The target was a bacterial thiamine-phosphate synthase.

Target sequence: MFDLKKLIEKEKFVLYVVTDDKFLPQSAGRKDISKIKEIVRRCKDGGVKILQYRAKKLDMFIQLKQAEEMKYECEKEGIFFFVNDRADLAYIIGENKIHIGQEDIPPEKLKEKFNDFIIGLSTHNIRQVKDAMKKKHLLNYISFGPIFKTKTKENPYPTTGIENLKRAIKLSDLPVVAIGGINYDNIDKVVKASARAVAVISYILENPKEIEKRSQKLIKKALENMS

Starting nanobody, numbered sequentially along its chain: QVQLVESGGGLVQAGGSLRLSCAASGFTIRGEAMAWYRQAPGKEREWVAAILSYSGRTKYADSVKGRFTISRDNAKNTVYLQMNSLKPEDTAVYYCYVLYDGEYWGQGTQVTVSA

All structures and binding effects described here came from computation rather than experiment.

The first variant, E32W in CDR1, underperformed the starting design in silico by a wide margin. The binder's Glu32 had hydrogen-bonded to the backbone of target Met1, and with tryptophan no reliable pose emerged. The bulky ring may have been too large for this spot.

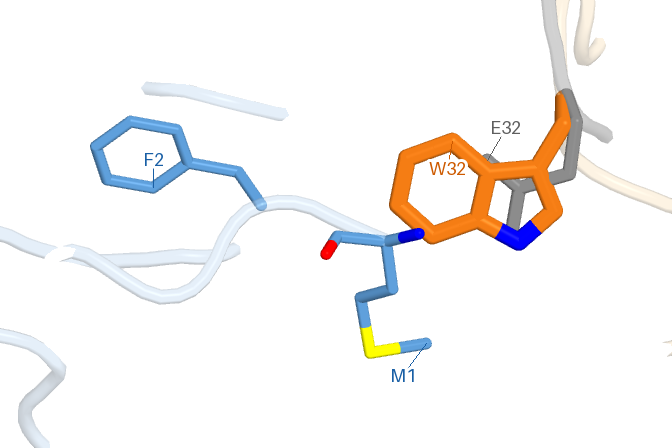
E32W overlaid on the earlier pose near target Met1 and Phe2, with the old side chain gray, the new one orange and target residues blue. These views use one predicted model apiece and draw its polar contacts as dashes; only those that persist from model to model count as bonds in the text.

E32L, at the same position, performed on a par with the starting design. Leucine traded the hydrogen bond for packing against target Met1, which suggested that the bond itself was replaceable. Glu32 was retained.

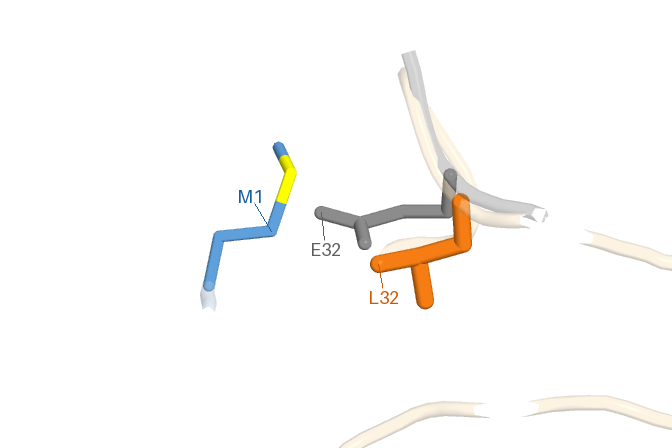
E32L beside target Met1.

In CDR3, Y100D underperformed severely. The binder's Tyr100 had rested against target Met1, whereas the aspartate variant could not be placed with confidence. A short, charged side chain was probably a poor substitute for an aromatic ring beside methionine.

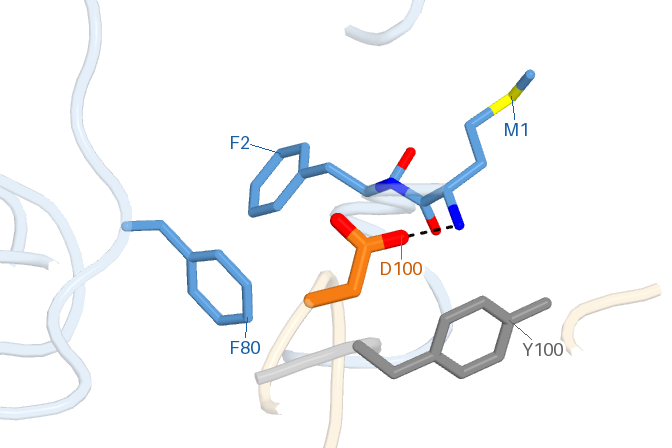
Y100D with target Met1, Phe2 and Phe80.

The CDR2 mutation L52Q outperformed the starting design in silico and became the current lead. Leucine had packed against target Lys71 and Tyr72, and glutamine kept only the Lys71 contact. A polar amide may have suited this charged helix surface better, though the contacts alone did not explain the gain.

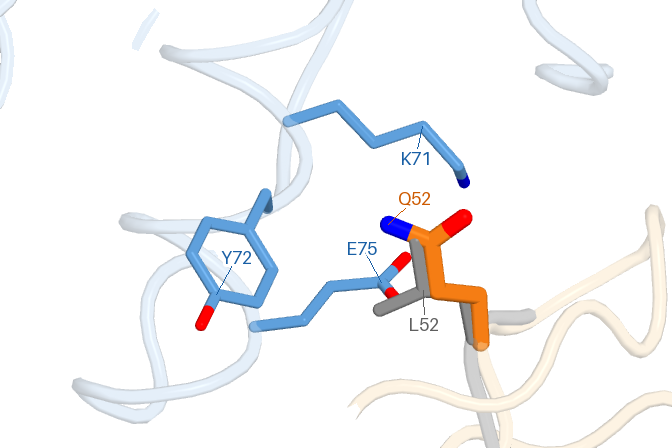
L52Q with target Lys71, Tyr72 and Glu75.

Made on that background, Y100R fell far below the current lead. Where tyrosine had packed against target Met1, arginine only grazed that residue and target Phe80. Its flexible, charged side chain apparently could not replace the ring's nonpolar contact.

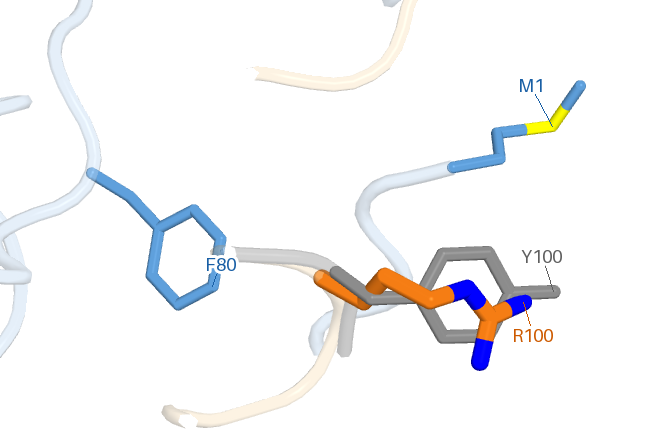
Y100R near target Met1 and Phe80.

Y97P, at the base of CDR3, also underperformed heavily. Tyrosine had merely brushed target Glu75 and Gly78, but proline made no lasting contact, and binder Glu103 lost its packing against target Gly78. Because proline restricts the backbone and lacks an amide hydrogen, it may have distorted the loop.

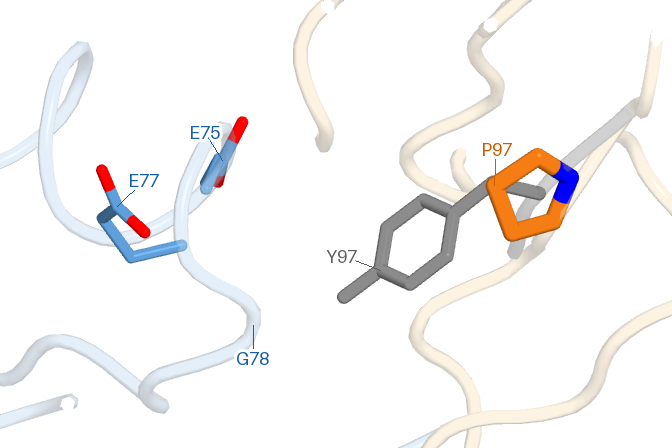
Y97P with target Glu75, Glu77 and Gly78.

With R57P in CDR2, the design greatly underperformed the current lead. The binder's Arg57 had donated a hydrogen bond to the backbone of target Ile92, and the variant had no dependable pose. Loss of that bond, strain in the loop or both could have been responsible.

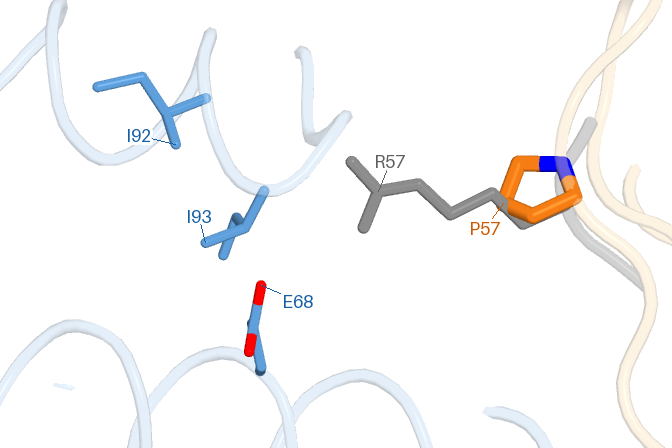
R57P overlaid on the earlier pose, with target Glu68, Ile92 and Ile93.

The CDR3 variant L99S did far worse in silico. Leucine had lain against target Gly78 and Phe80, while serine left the binding arrangement uncertain. A small hydroxyl side chain probably could not cover this hydrophobic patch.

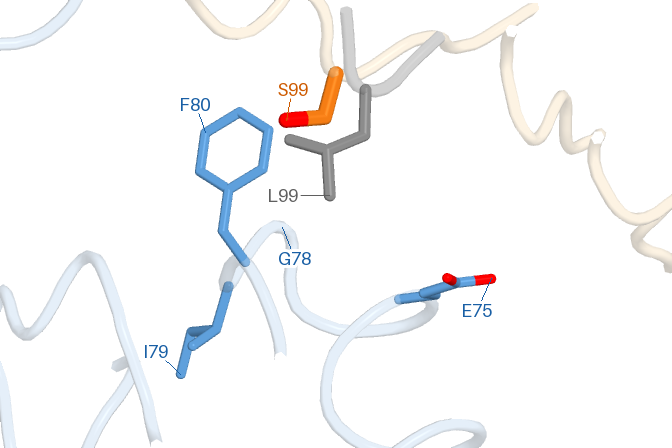
L99S overlaid on the earlier pose, with target Glu75, Gly78, Ile79 and Phe80.

Y100K underperformed the current lead. It gave up the packing on target Met1 and placed a positive charge near target Lys6. Repulsion may have contributed, but since aspartate and arginine had also lost ground here, the likelier common cause was replacing an aromatic ring with a charged group.

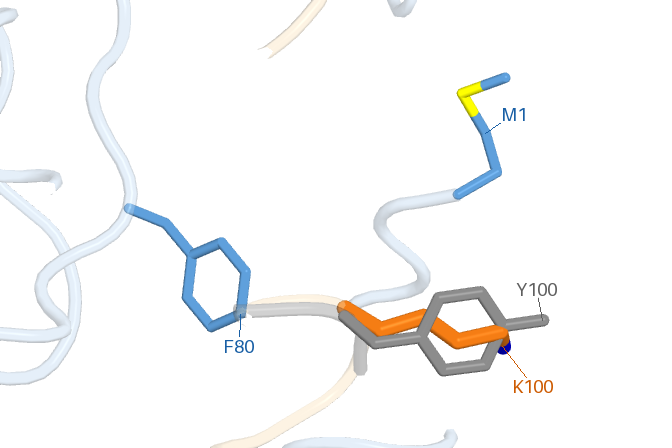
Y100K beside target Met1 and Phe80.

In CDR1, A33H underperformed as well. Alanine had packed against target Glu75, and histidine kept that contact while adding hydrogen bonds to the glutamate's side chain and backbone. However, binder Gln52 lost its packing on target Lys71, so the larger residue may have won its bonds by crowding a neighbor.

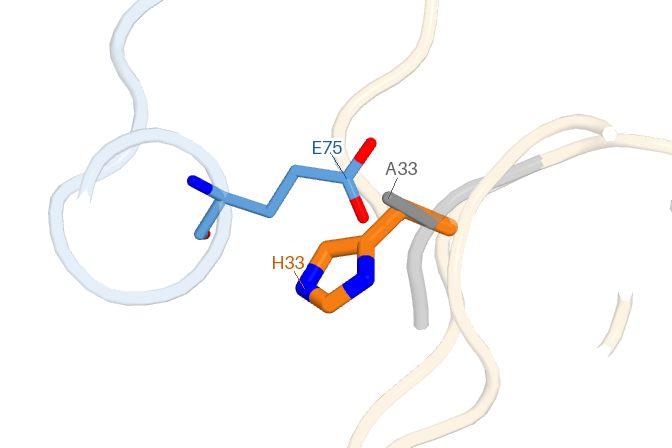
A33H beside target Glu75.

D101Q in CDR3 outperformed the current lead in silico and was carried forward with L52Q. Although binder Asp101 had formed a salt bridge with target Lys10 in the starting design, in the L52Q lead it only skimmed the surface. Glutamine hydrogen-bonded to the backbone of target Met1 and packed against target Asp3 and Lys6, while binder Tyr104 gained packing on target Lys10. The longer, neutral side chain plausibly fitted this stretch of mixed charges better.

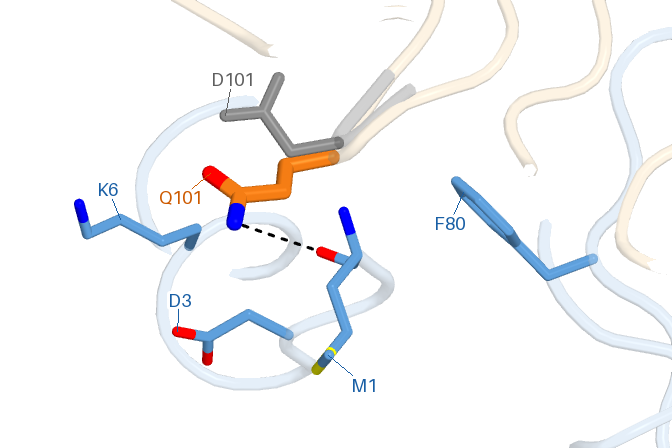
D101Q with target Met1, Asp3, Lys6 and Phe80.

Further along CDR3, Y104I underperformed the new lead. Tyrosine had packed against target Lys10, which isoleucine scarcely reached. Binder Gln101 gained contacts with target Phe2 and Asp3, and the backbone of binder Glu103 bonded to target Lys10, but these apparently did not make up for the missing ring.

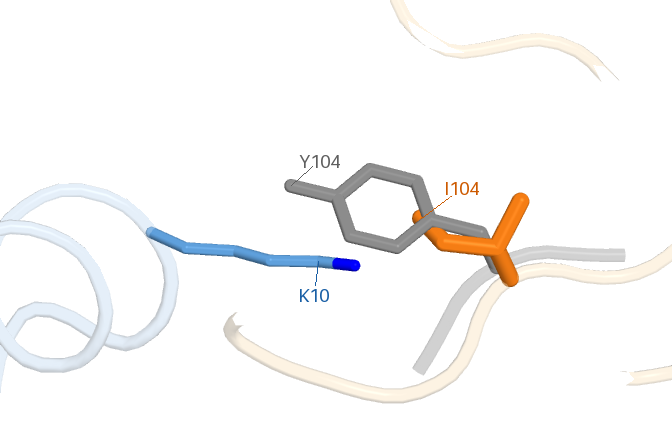
Y104I beside target Lys10.

A large drop followed Y54K in CDR2. Tyrosine had spread across target Gly94, Glu95, Asn96 and Asp116. Lysine formed a salt bridge with that aspartate but packed only against Gly94 and Asn96, and binder Ser55 lost its packing on target Gly94. Broad coverage of these loops seemed to matter more than a charge pair.

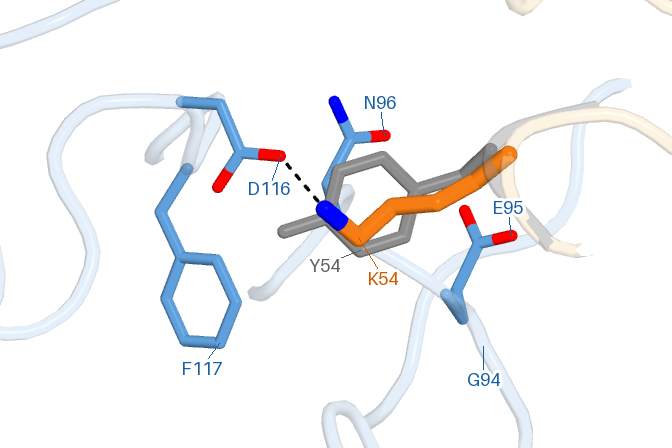
Y54K with target Gly94, Glu95, Asn96, Asp116 and Phe117.

Y97K roughly matched the current lead and was not kept. Lysine replaced tyrosine's glancing contacts with a hydrogen bond to the backbone of target Glu75. Binder Tyr54 and Leu99 gained packing on target Phe117 and Glu75, respectively, while binder Glu103 lost its packing on target Gly78. These changes may have cancelled out.

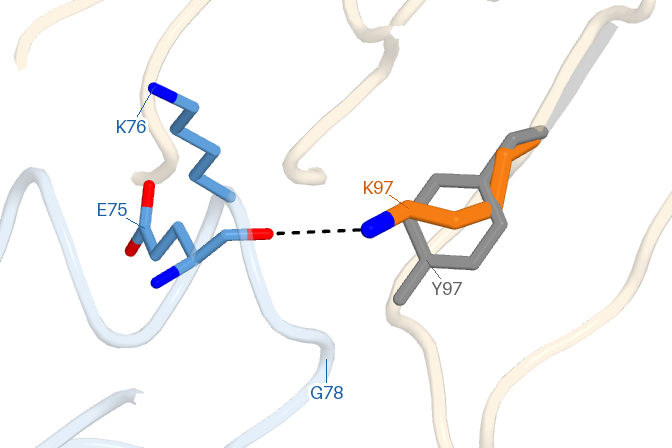
Y97K with target Glu75, Lys76 and Gly78.

A33G underperformed in silico. Alanine by now touched target Glu75 only lightly, and glycine made no persistent contact. Binder Gln52 and Leu99 gained packing on target Glu75 and Ile79, respectively, but binder Ser53 lost its hydrogen bonds to target Lys71, and binder Glu103 its packing on target Gly78. The alanine may therefore have helped position the neighboring loops.

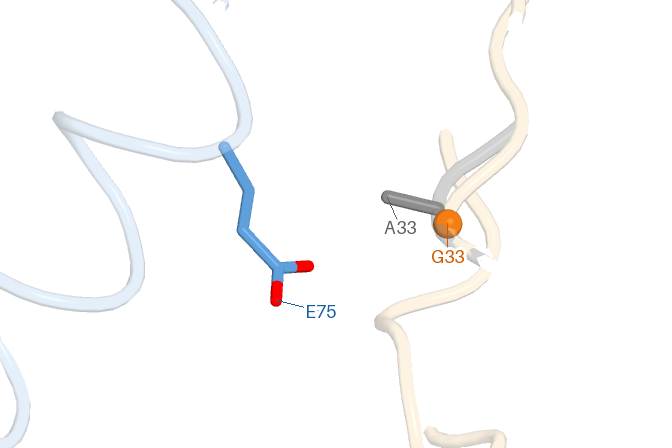
A33G beside target Glu75.

Y97R outperformed the current lead and was adopted. Where tyrosine had only brushed the target, arginine hydrogen-bonded to the backbone of target Glu75, with the same gains and loss elsewhere as lysine. The contacts thus did not explain why arginine did better, although its longer reach and planar guanidinium group might have allowed better bond geometry.

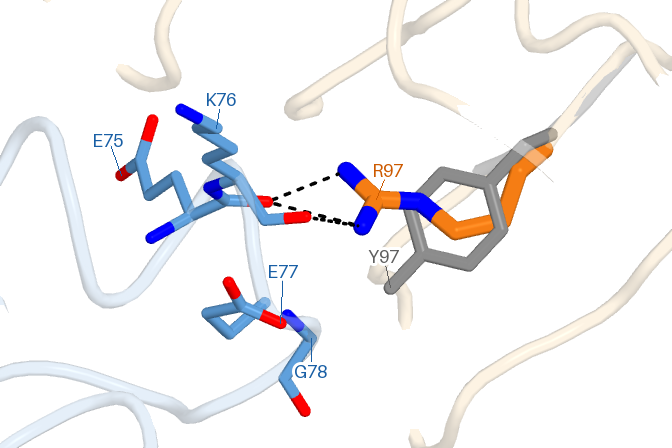
Y97R with target Glu75, Lys76, Glu77 and Gly78.

The best design overall was L52Q+Y97R+D101Q, which far outperformed the starting nanobody in silico and had a confidently predicted interface.

Final sequence: QVQLVESGGGLVQAGGSLRLSCAASGFTIRGEAMAWYRQAPGKEREWVAAIQSYSGRTKYADSVKGRFTISRDNAKNTVYLQMNSLKPEDTAVYYCRVLYQGEYWGQGTQVTVSA

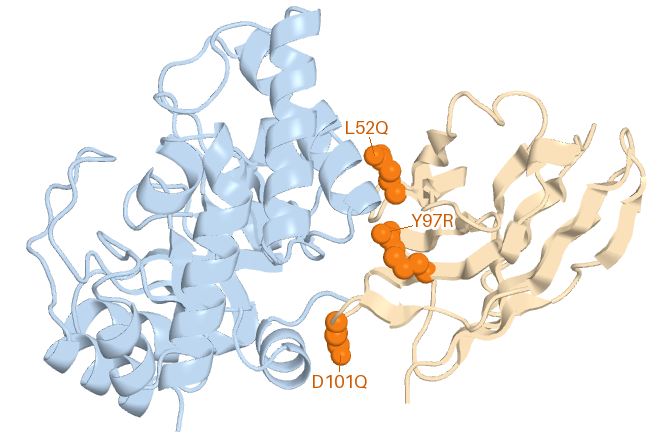
The final complex, with the target pale blue, the binder pale orange and the side chains of L52Q+Y97R+D101Q as orange spheres.

Taken together, the predictions favored a binder that kept its large packing residues: Tyr54 across the target loops around Gly94 and Asp116, Leu99 on target Gly78 and Phe80, Tyr100 on target Met1, and Tyr104 on target Lys10. Around them, long polar side chains were preferred, with binder Gln52 against target Lys71, and binder Arg57, Arg97 and Gln101 bonding to the target backbone at Ile92, Glu75 and Met1, respectively. Binder position 33 did best as alanine, and position 32 accepted glutamate or leucine. The binder's Tyr37, Trp47, Ser53 and Lys59 also engaged the target helix spanning Lys71 to Lys76, but were never varied.

The predictions disfavored charged replacements for the binder's tyrosines at 54 and 100, smaller side chains at 99 and 104, proline at 57 or 97, bulky rings at 32 or 33, and glycine at 33. A new hydrogen bond or salt bridge was no guarantee of better predicted binding when it came at the expense of existing packing.